The surface that this binder covered was formed by helices and a short loop of a bacterial UPF0033 domain-containing protein. It offered a nonpolar patch of proline, valine, leucine and phenylalanine, bordered by lysines and other polar residues.

The target sequence was: MRIDARGLSCPQPVLMTKKGVAESPNGVEVLVDNMTACNNVKKFLKNAGFNVTVEEVGDEEFLISSSK

The starting design, a 93-residue minibinder, was: SPDIEFLEDLLENQLEEFKEKVRNDPPPGGIVKEYLAPFEKMLRLFRESGSPEELIKKLREFKEEISHFENEFVRAFFIEMLDIYIEFLELDN

The two are predicted to dock like this:
């Protein structure tokens, strides 16, 4: 499952991520367009017990990947 | 609660980013206080609440208070934020 959270105000990307992991317990991918959202989503996923990687996929665009 | 701890930290970071933005590009006088006071009250509500149920109730009460604010930009900003925080807490609680 990939979640597109670009263009959303804080803290909406984190809410979308929480909803996404409820539907996909083995992990989600989250696309964000700023470092603040990236850090918050990464922190949420780490606290939820996922292994998390971050890739910069464009100018100020980040893909956060999670797995168990 | 792990959700309360996570959201409190997130809110602290939001406030710090707001303060830094204001310091680097100061707006006209008065408007900063209109945003800072609701931020600081939200933090107090997080720190005072012992459960998600208690926090949700307090955040809903604060949302009602904010709905009477005269500044439409402050009102819209915090109502949107409060709605998101409340929904986050309501998931799994």

The binder met this surface with helix 1, helix 4 and the loop at its C-terminal end. Every structure here was modeled, and every verdict on binding is a prediction drawn from the modeled interface, not a measurement. Each variant was built on, and compared with, the best design so far, which we'll call the incumbent.

## Variant 1: positions 14 and 81

We began with p.Gln14Met and p.Met81Ala. The binder's Gln14, in helix 1, lay against the target's Cys10, while Met81, in helix 4, only grazed the target's Pro11. Predicted binding was reduced. Met14 still reached Cys10, but Ala81 made no lasting contact. The cost could have come from losing either the polar amide or the bulk at position 81.

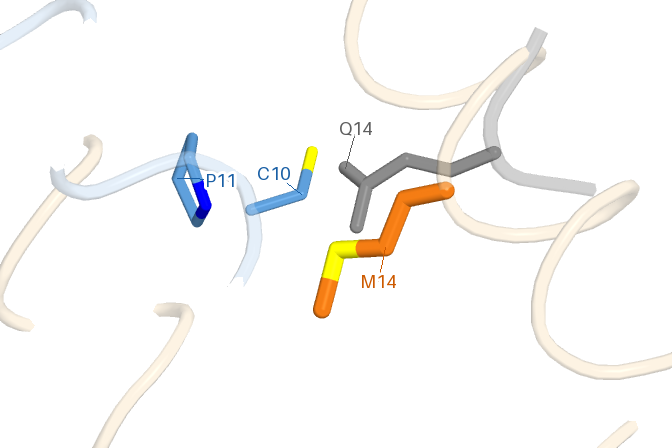
The p.Gln14Met mutation near the target's Cys10 and Pro11, with the old side chain gray, the new one orange and target residues blue. The close-ups each come from a single predicted structure, whose polar contacts are dashed; the description keeps to bonds found in a majority of the models.

## Variant 2: positions 88 and 91

Next came p.Phe88Gln with p.Leu91Tyr. Phe88, in helix 4, nestled among the target's Val14, Leu15, Lys18 and Phe44 and made a backbone hydrogen bond to Lys18. Leu91, in the terminal loop, rested against the target's Lys18 and Lys19.

The pair was predicted to be highly deleterious. Gln88 kept only Leu15, and Tyr91 only Lys19. The binder shifted, rearranging the contacts of helix 1 and breaking the salt bridge from its Asp3 to Lys18. A polar amide probably filled the nonpolar patch poorly, though the tyrosine may have shared the blame.

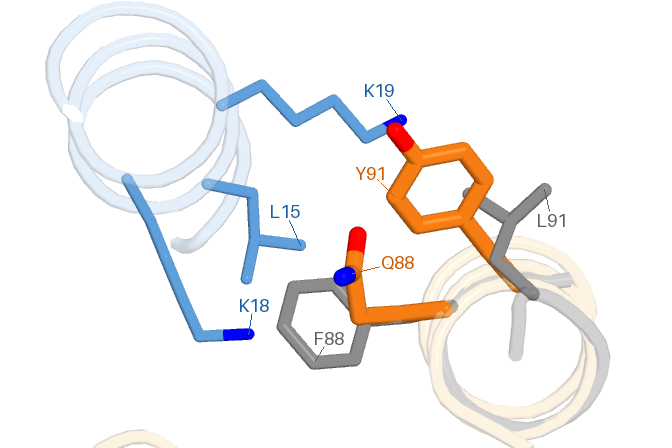
The p.Phe88Gln and p.Leu91Tyr mutations by the target's Leu15, Lys18 and Lys19, with the old binder overlaid on the new pose.

## Variant 3: positions 13 and 91

This variant combined p.Asn13Tyr and p.Leu91Gln. Asn13, in helix 1, had no regular partner on the target, whereas Leu91 leaned on its Lys18 and Lys19. Together they were predicted to weaken binding greatly. Tyr13 brushed the target's Asn40, and Gln91 kept both lysines, so the contacts left the loss unexplained. Perhaps glutamine suited the hydrocarbon stems of the lysines less well than leucine.

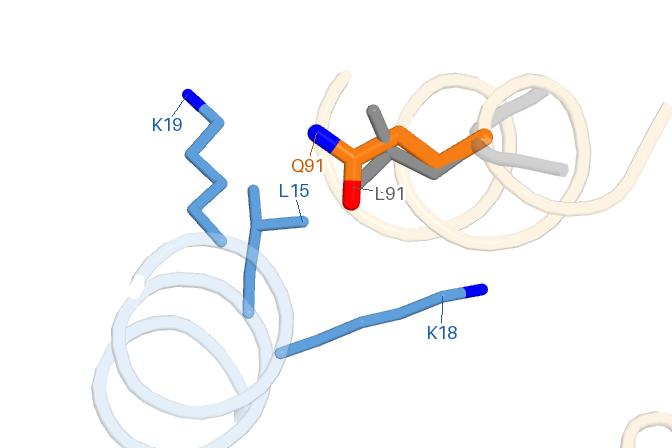
The p.Leu91Gln mutation beside the target's Leu15, Lys18 and Lys19.

## Variant 4: position 84

The mutation p.Ile84Trp replaced a helix 4 residue that sat against the target's Pro11, Gln12 and Leu15. It was predicted to be very harmful. Tryptophan touched the same residues, which suggested that the trouble was fit: a large, rigid ring may have crowded the space between the two proteins.

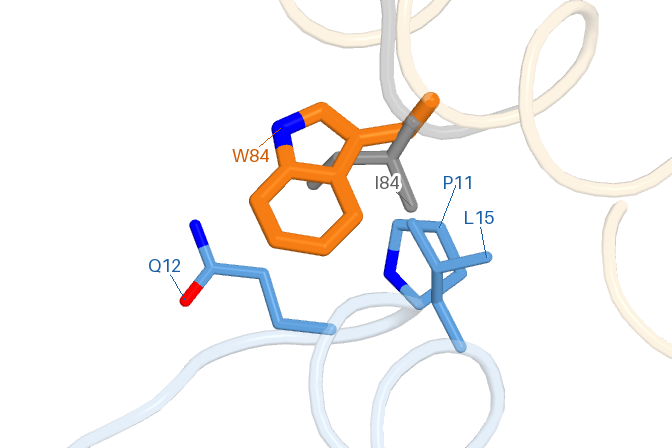
The p.Ile84Trp mutation facing the target's Pro11, Gln12 and Leu15.

## Variant 5: positions 91 and 92

In the terminal loop, p.Leu91Met was paired with p.Asp92Leu. Leu91 lay along the target's Lys18 and Lys19, and Asp92 only skimmed Lys18. Predicted binding was sharply reduced. The new residues made much the same contacts, but Lys18 lost both its salt bridge to the binder's Asp3 and its backbone hydrogen bond with Phe88. The altered loop may have unsettled that lysine.

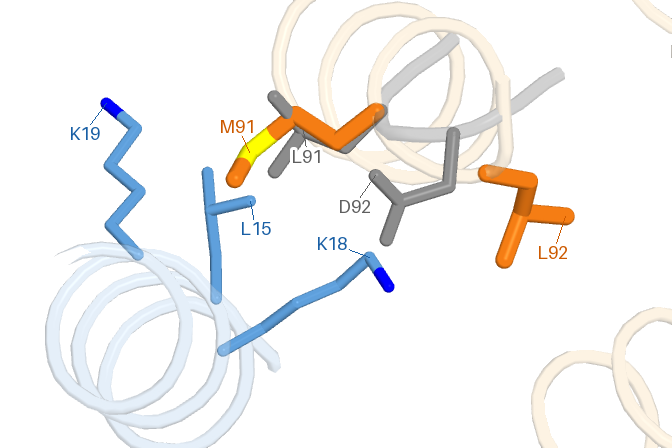
The p.Leu91Met and p.Asp92Leu mutations near the target's Leu15, Lys18 and Lys19.

## Variant 6: position 3

Near the start of helix 1, p.Asp3Val changed the aspartate that formed a salt bridge with the target's Lys18. This was predicted to weaken binding. Valine found no stable partner, and the binder also lost the Phe88 hydrogen bond to Lys18 and the contact from its Leu10 to the target's Pro11. The negative charge had probably helped hold the lysine in place.

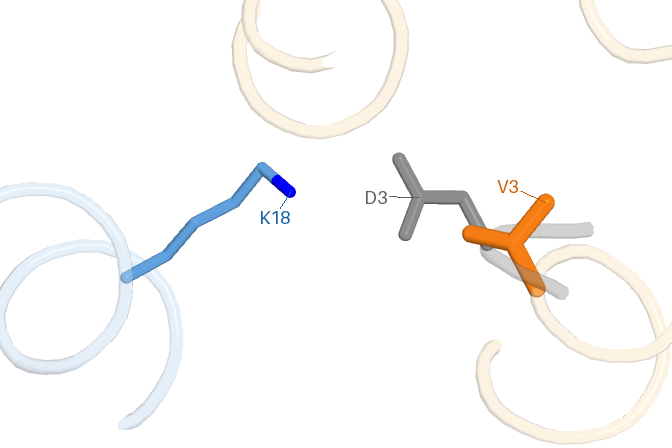
The p.Asp3Val mutation and the target's Lys18.

## Variant 7: position 88

With p.Phe88Val, we returned to the ring that sat among the target's Val14, Leu15, Lys18 and Phe44. The substitution was predicted to be severely deleterious. Valine kept Leu15, Lys18 and the backbone hydrogen bond, but fell short of Val14 and Phe44, as glutamine had. Being nonpolar was apparently not enough here without the reach of the ring.

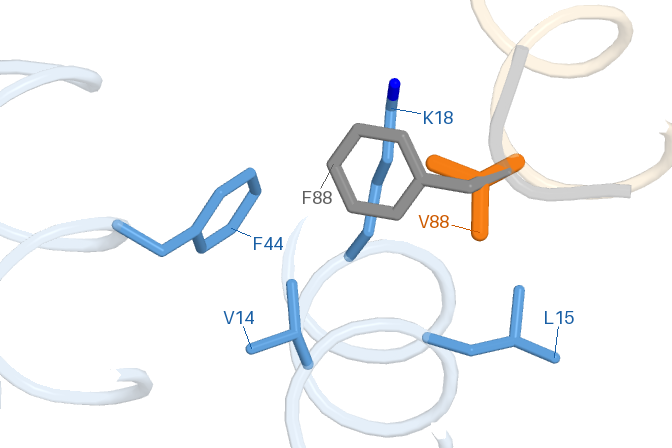
The p.Phe88Val mutation among the target's Val14, Leu15, Lys18 and Phe44.

## Variant 8: position 87

Glu87, in helix 4, lay against the target's Leu15 and Lys19 and formed a salt bridge with that lysine. The mutation p.Glu87Tyr was predicted to weaken binding drastically. The binder could not be placed reliably, so there were no new contacts to read. Losing the charge opposite Lys19 was a plausible cause, as was the added bulk.

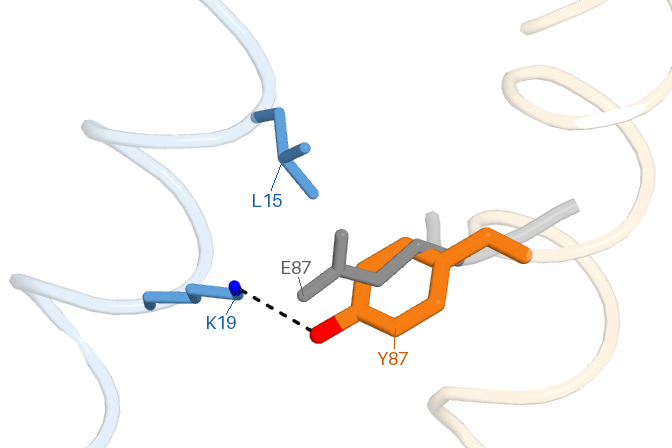
The p.Glu87Tyr mutation with the target's Leu15 and Lys19.

## Variant 9: positions 6 and 14

Helix 1 then received p.Phe6Asp and p.Gln14Trp. Phe6 covered the target's Val14, Lys43 and Phe44, and Gln14 met its Cys10. The combination was predicted to be very harmful, and the model gave no trustworthy arrangement of the complex. A carboxylate would be costly to bury against valine and phenylalanine, but its effect could not be separated from the tryptophan's.

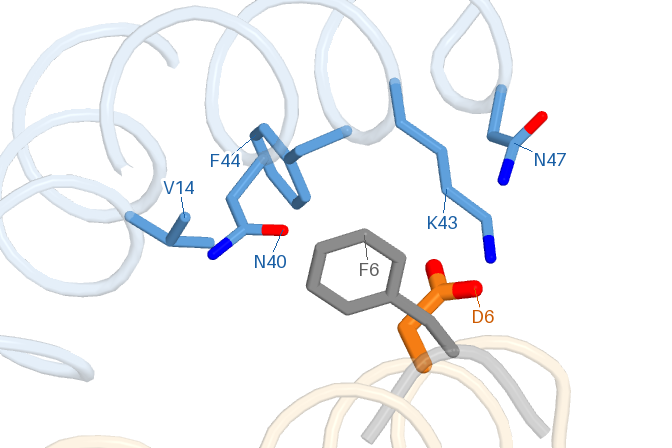
The p.Phe6Asp mutation near the target's Val14, Asn40, Lys43, Phe44 and Asn47.

## Variant 10: positions 6 and 87

Here p.Phe6Trp accompanied p.Glu87Met. Phe6 rested against the target's Val14, Lys43 and Phe44, while Glu87 touched its Leu15 and paired with Lys19. Predicted binding was greatly reduced, and the binder's placement was again uncertain. Tryptophan may have been too large, and methionine, like tyrosine, could not supply the salt bridge. Either might have been enough.

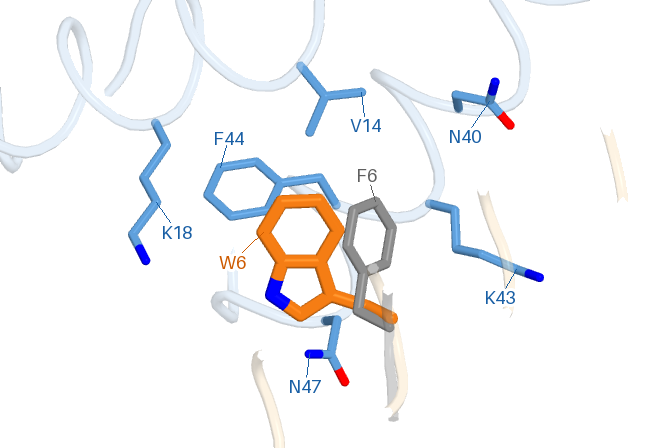
The p.Phe6Trp mutation near the target's Val14, Lys18, Asn40, Lys43, Phe44 and Asn47.

## Variant 11: positions 10 and 84

The mutations p.Leu10Met and p.Ile84Gly involved both helices. The binder's Leu10 contacted the target's Cys10, Pro11 and Asn40, and Ile84 contacted its Pro11, Gln12 and Leu15. The pair was predicted to be beneficial, and this variant became the incumbent.

Met10 kept the leucine's partners and also reached the target's Val14, while Gly84 made only glancing contact with the isoleucine's former neighbors. The longer, flexible methionine may have filled the patch better, and glycine may have let helix 4 settle, which would fit the tryptophan result. Neither was tested alone, so the credit belonged to the pair.

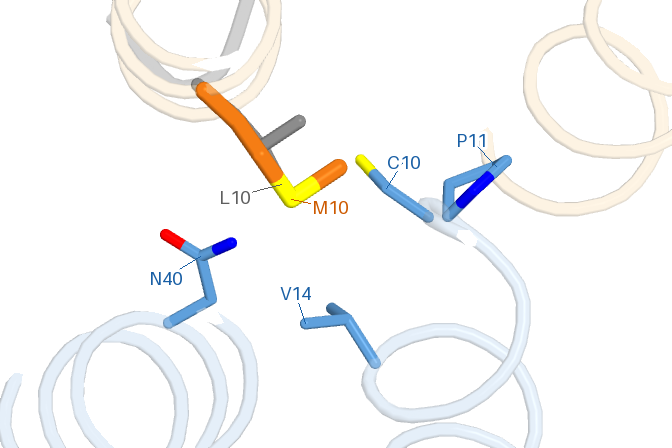
The p.Leu10Met mutation among the target's Cys10, Pro11, Val14 and Asn40.

## Variant 12: position 80

On this new background came p.Glu80Phe, in helix 4. Glu80 had hydrogen-bonded to the target's Ser9 in the starting design but had no consistent contact in the incumbent. Predicted binding was essentially unchanged, and the incumbent stayed. The ring settled against the target's Gln12, a polar residue that probably offered it little.

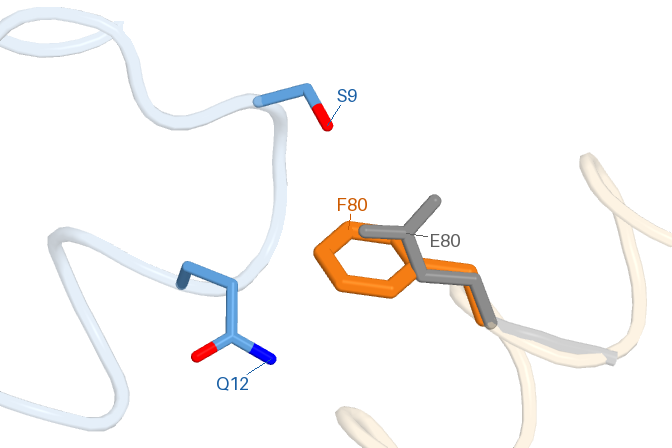
The p.Glu80Phe mutation near the target's Ser9 and Gln12.

## Variant 13: positions 91 and 92

The loop was varied with p.Leu91Val and p.Asp92Gly. In the incumbent, Leu91 leaned on the target's Lys18, and Asp92 formed a salt bridge with it. The pair was predicted to be neutral and was not kept. Gly92 made no sustained contact, but Val91 touched the target's Lys18 and Lys19 and gained a backbone hydrogen bond to Lys18. Gains and losses may have canceled.

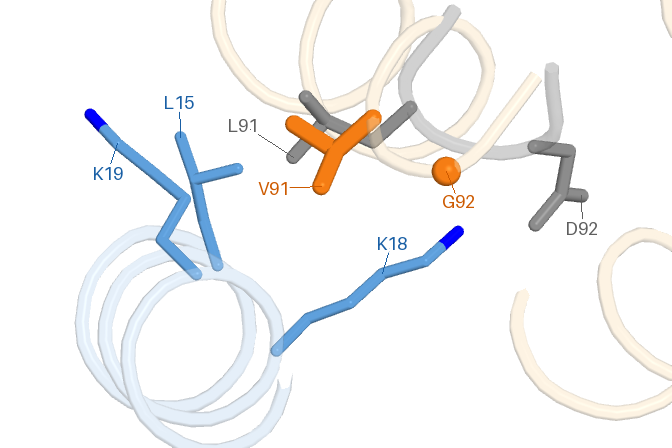
The p.Leu91Val and p.Asp92Gly mutations by the target's Leu15, Lys18 and Lys19.

## Variant 14: positions 87 and 91

Now p.Glu87Tyr reappeared, alongside p.Leu91Trp. Glu87 touched the target's Leu15 and paired with Lys19, and Leu91 lay against its Lys18. These mutations were predicted to be strongly deleterious. Tyr87 kept both neighbors but not the salt bridge. Trp91 spread across the target's Lys18, Lys19 and Ala22, with a backbone hydrogen bond to Lys18. That wider contact evidently could not make up for the tyrosine, already costly alone on the starting design.

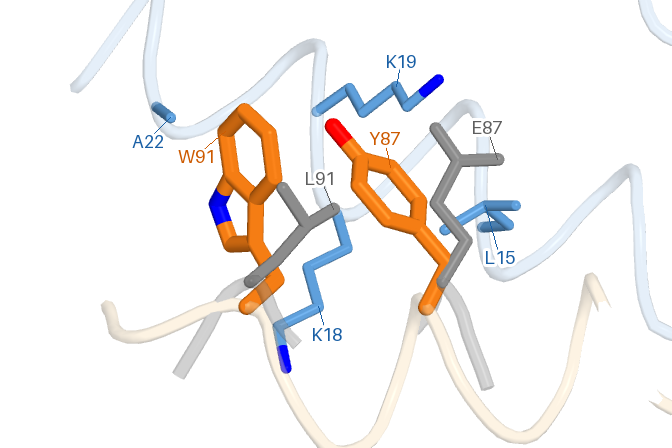
The p.Leu91Trp and p.Glu87Tyr mutations by the target's Leu15, Lys18, Lys19 and Ala22.

## Variant 15: positions 8 and 78

The mutations p.Glu8Leu, in helix 1, and p.Phe78Tyr, in helix 4, altered residues that did not regularly touch the target. They were predicted to be harmful. Neither replacement engaged the target either, so the contacts offered no explanation. An effect on the binder's own fold was possible.

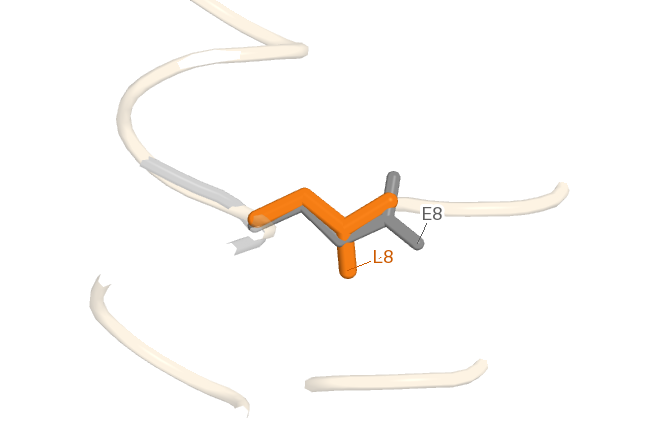
The p.Glu8Leu mutation, with no target residue close enough to be drawn.

## Variant 16: position 14

With p.Gln14Glu, the binder's amide beside the target's Cys10 became a carboxylate. Predicted binding was reduced, although the contact remained. In several earlier variants, Gln14 had hydrogen-bonded to the Cys10 backbone. Glutamine may have suited this spot as a neutral hydrogen-bond donor, which neither glutamate nor methionine could be.

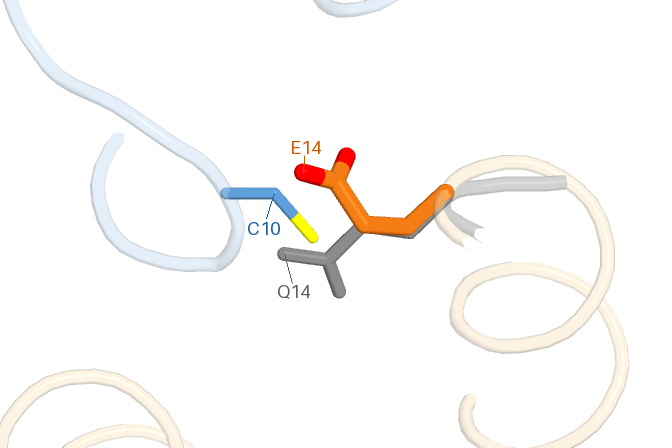
The p.Gln14Glu mutation beside the target's Cys10.

## Variant 17: position 17

Glu17, in helix 1, lay against the target's Thr36 and hydrogen-bonded to it. Its mutation, p.Glu17Thr, was predicted to be harmless but brought no gain, and was not carried forward. The shorter threonine lost touch with the target. A hydrogen bond at this edge was probably worth little, since water could take its place.

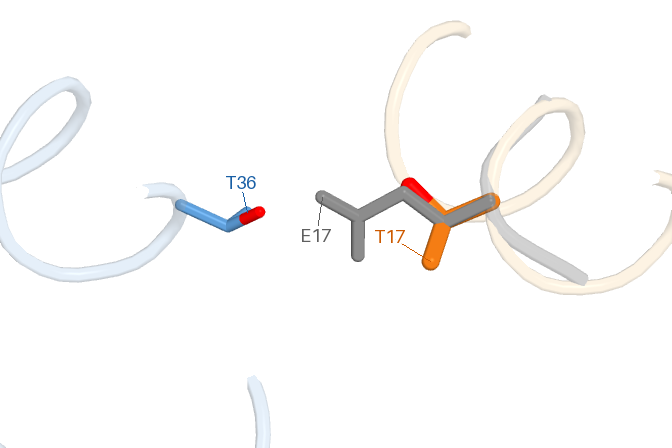
The p.Glu17Thr mutation and the target's Thr36.

## Variant 18: position 92

In the terminal loop, p.Asp92Pro replaced the aspartate that paired with the target's Lys18. This was predicted to strengthen binding, and the variant became the incumbent. Proline itself only grazed Lys18, but the binder's Leu91 gained a backbone hydrogen bond to that lysine, and its Asn93 also hydrogen-bonded to it. Proline restricts the backbone, so it may have held the loop in a useful shape, as leucine or glycine would not.

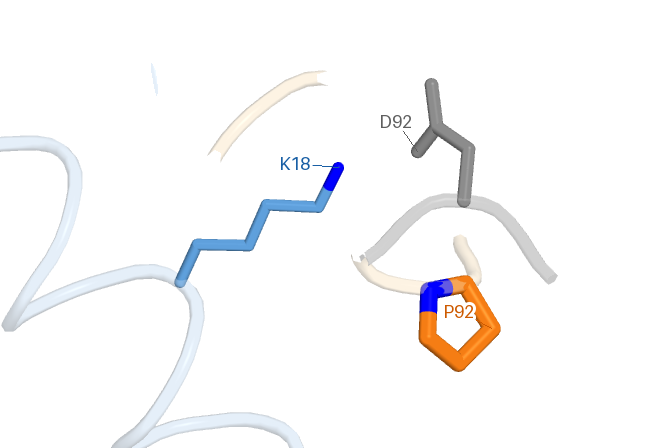
The p.Asp92Pro mutation beside the target's Lys18.

## What this target asked of a binder

The best design overall carried p.Leu10Met, p.Ile84Gly and p.Asp92Pro. Its interface was modeled with confidence, and its predicted binding was greatly improved over the start.

Its sequence was: SPDIEFLEDMLENQLEEFKEKVRNDPPPGGIVKEYLAPFEKMLRLFRESGSPEELIKKLREFKEEISHFENEFVRAFFIEMLDGYIEFLELPN

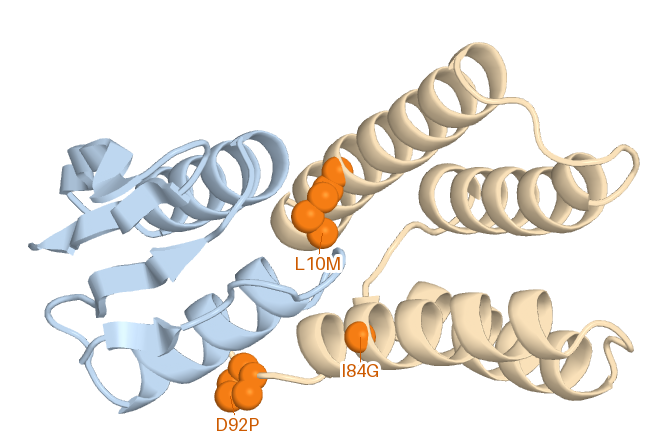
The whole final complex, with the target pale blue, the binder pale orange and the side chains that differ from the start as orange spheres.

The predictions favored covering the target's nonpolar patch with well-fitted side chains. The binder's Phe88 reached Val14 and Phe44, which smaller replacements could not. Phe6 covered the same residues, though it was only changed alongside other positions. Methionine at binder position 10 was favored together with glycine at 84, and neutral Gln14 suited the target's Cys10.

Around the patch, the predictions favored acidic binder residues facing the target's lysines: Asp3 for Lys18 and Glu87 for Lys19. The loop did best with Leu91 followed by Pro92, and tolerated valine with glycine. The binder's Asp9, paired with the target's Lys43, and its Tyr85, against the target's Pro11, persisted but went untested, while positions 17 and 80 accepted the changes tried.

The predictions argued against a large ring at binder position 84, a smaller side chain at 88, a negative charge at 14, and giving up the acids at 3 and 87.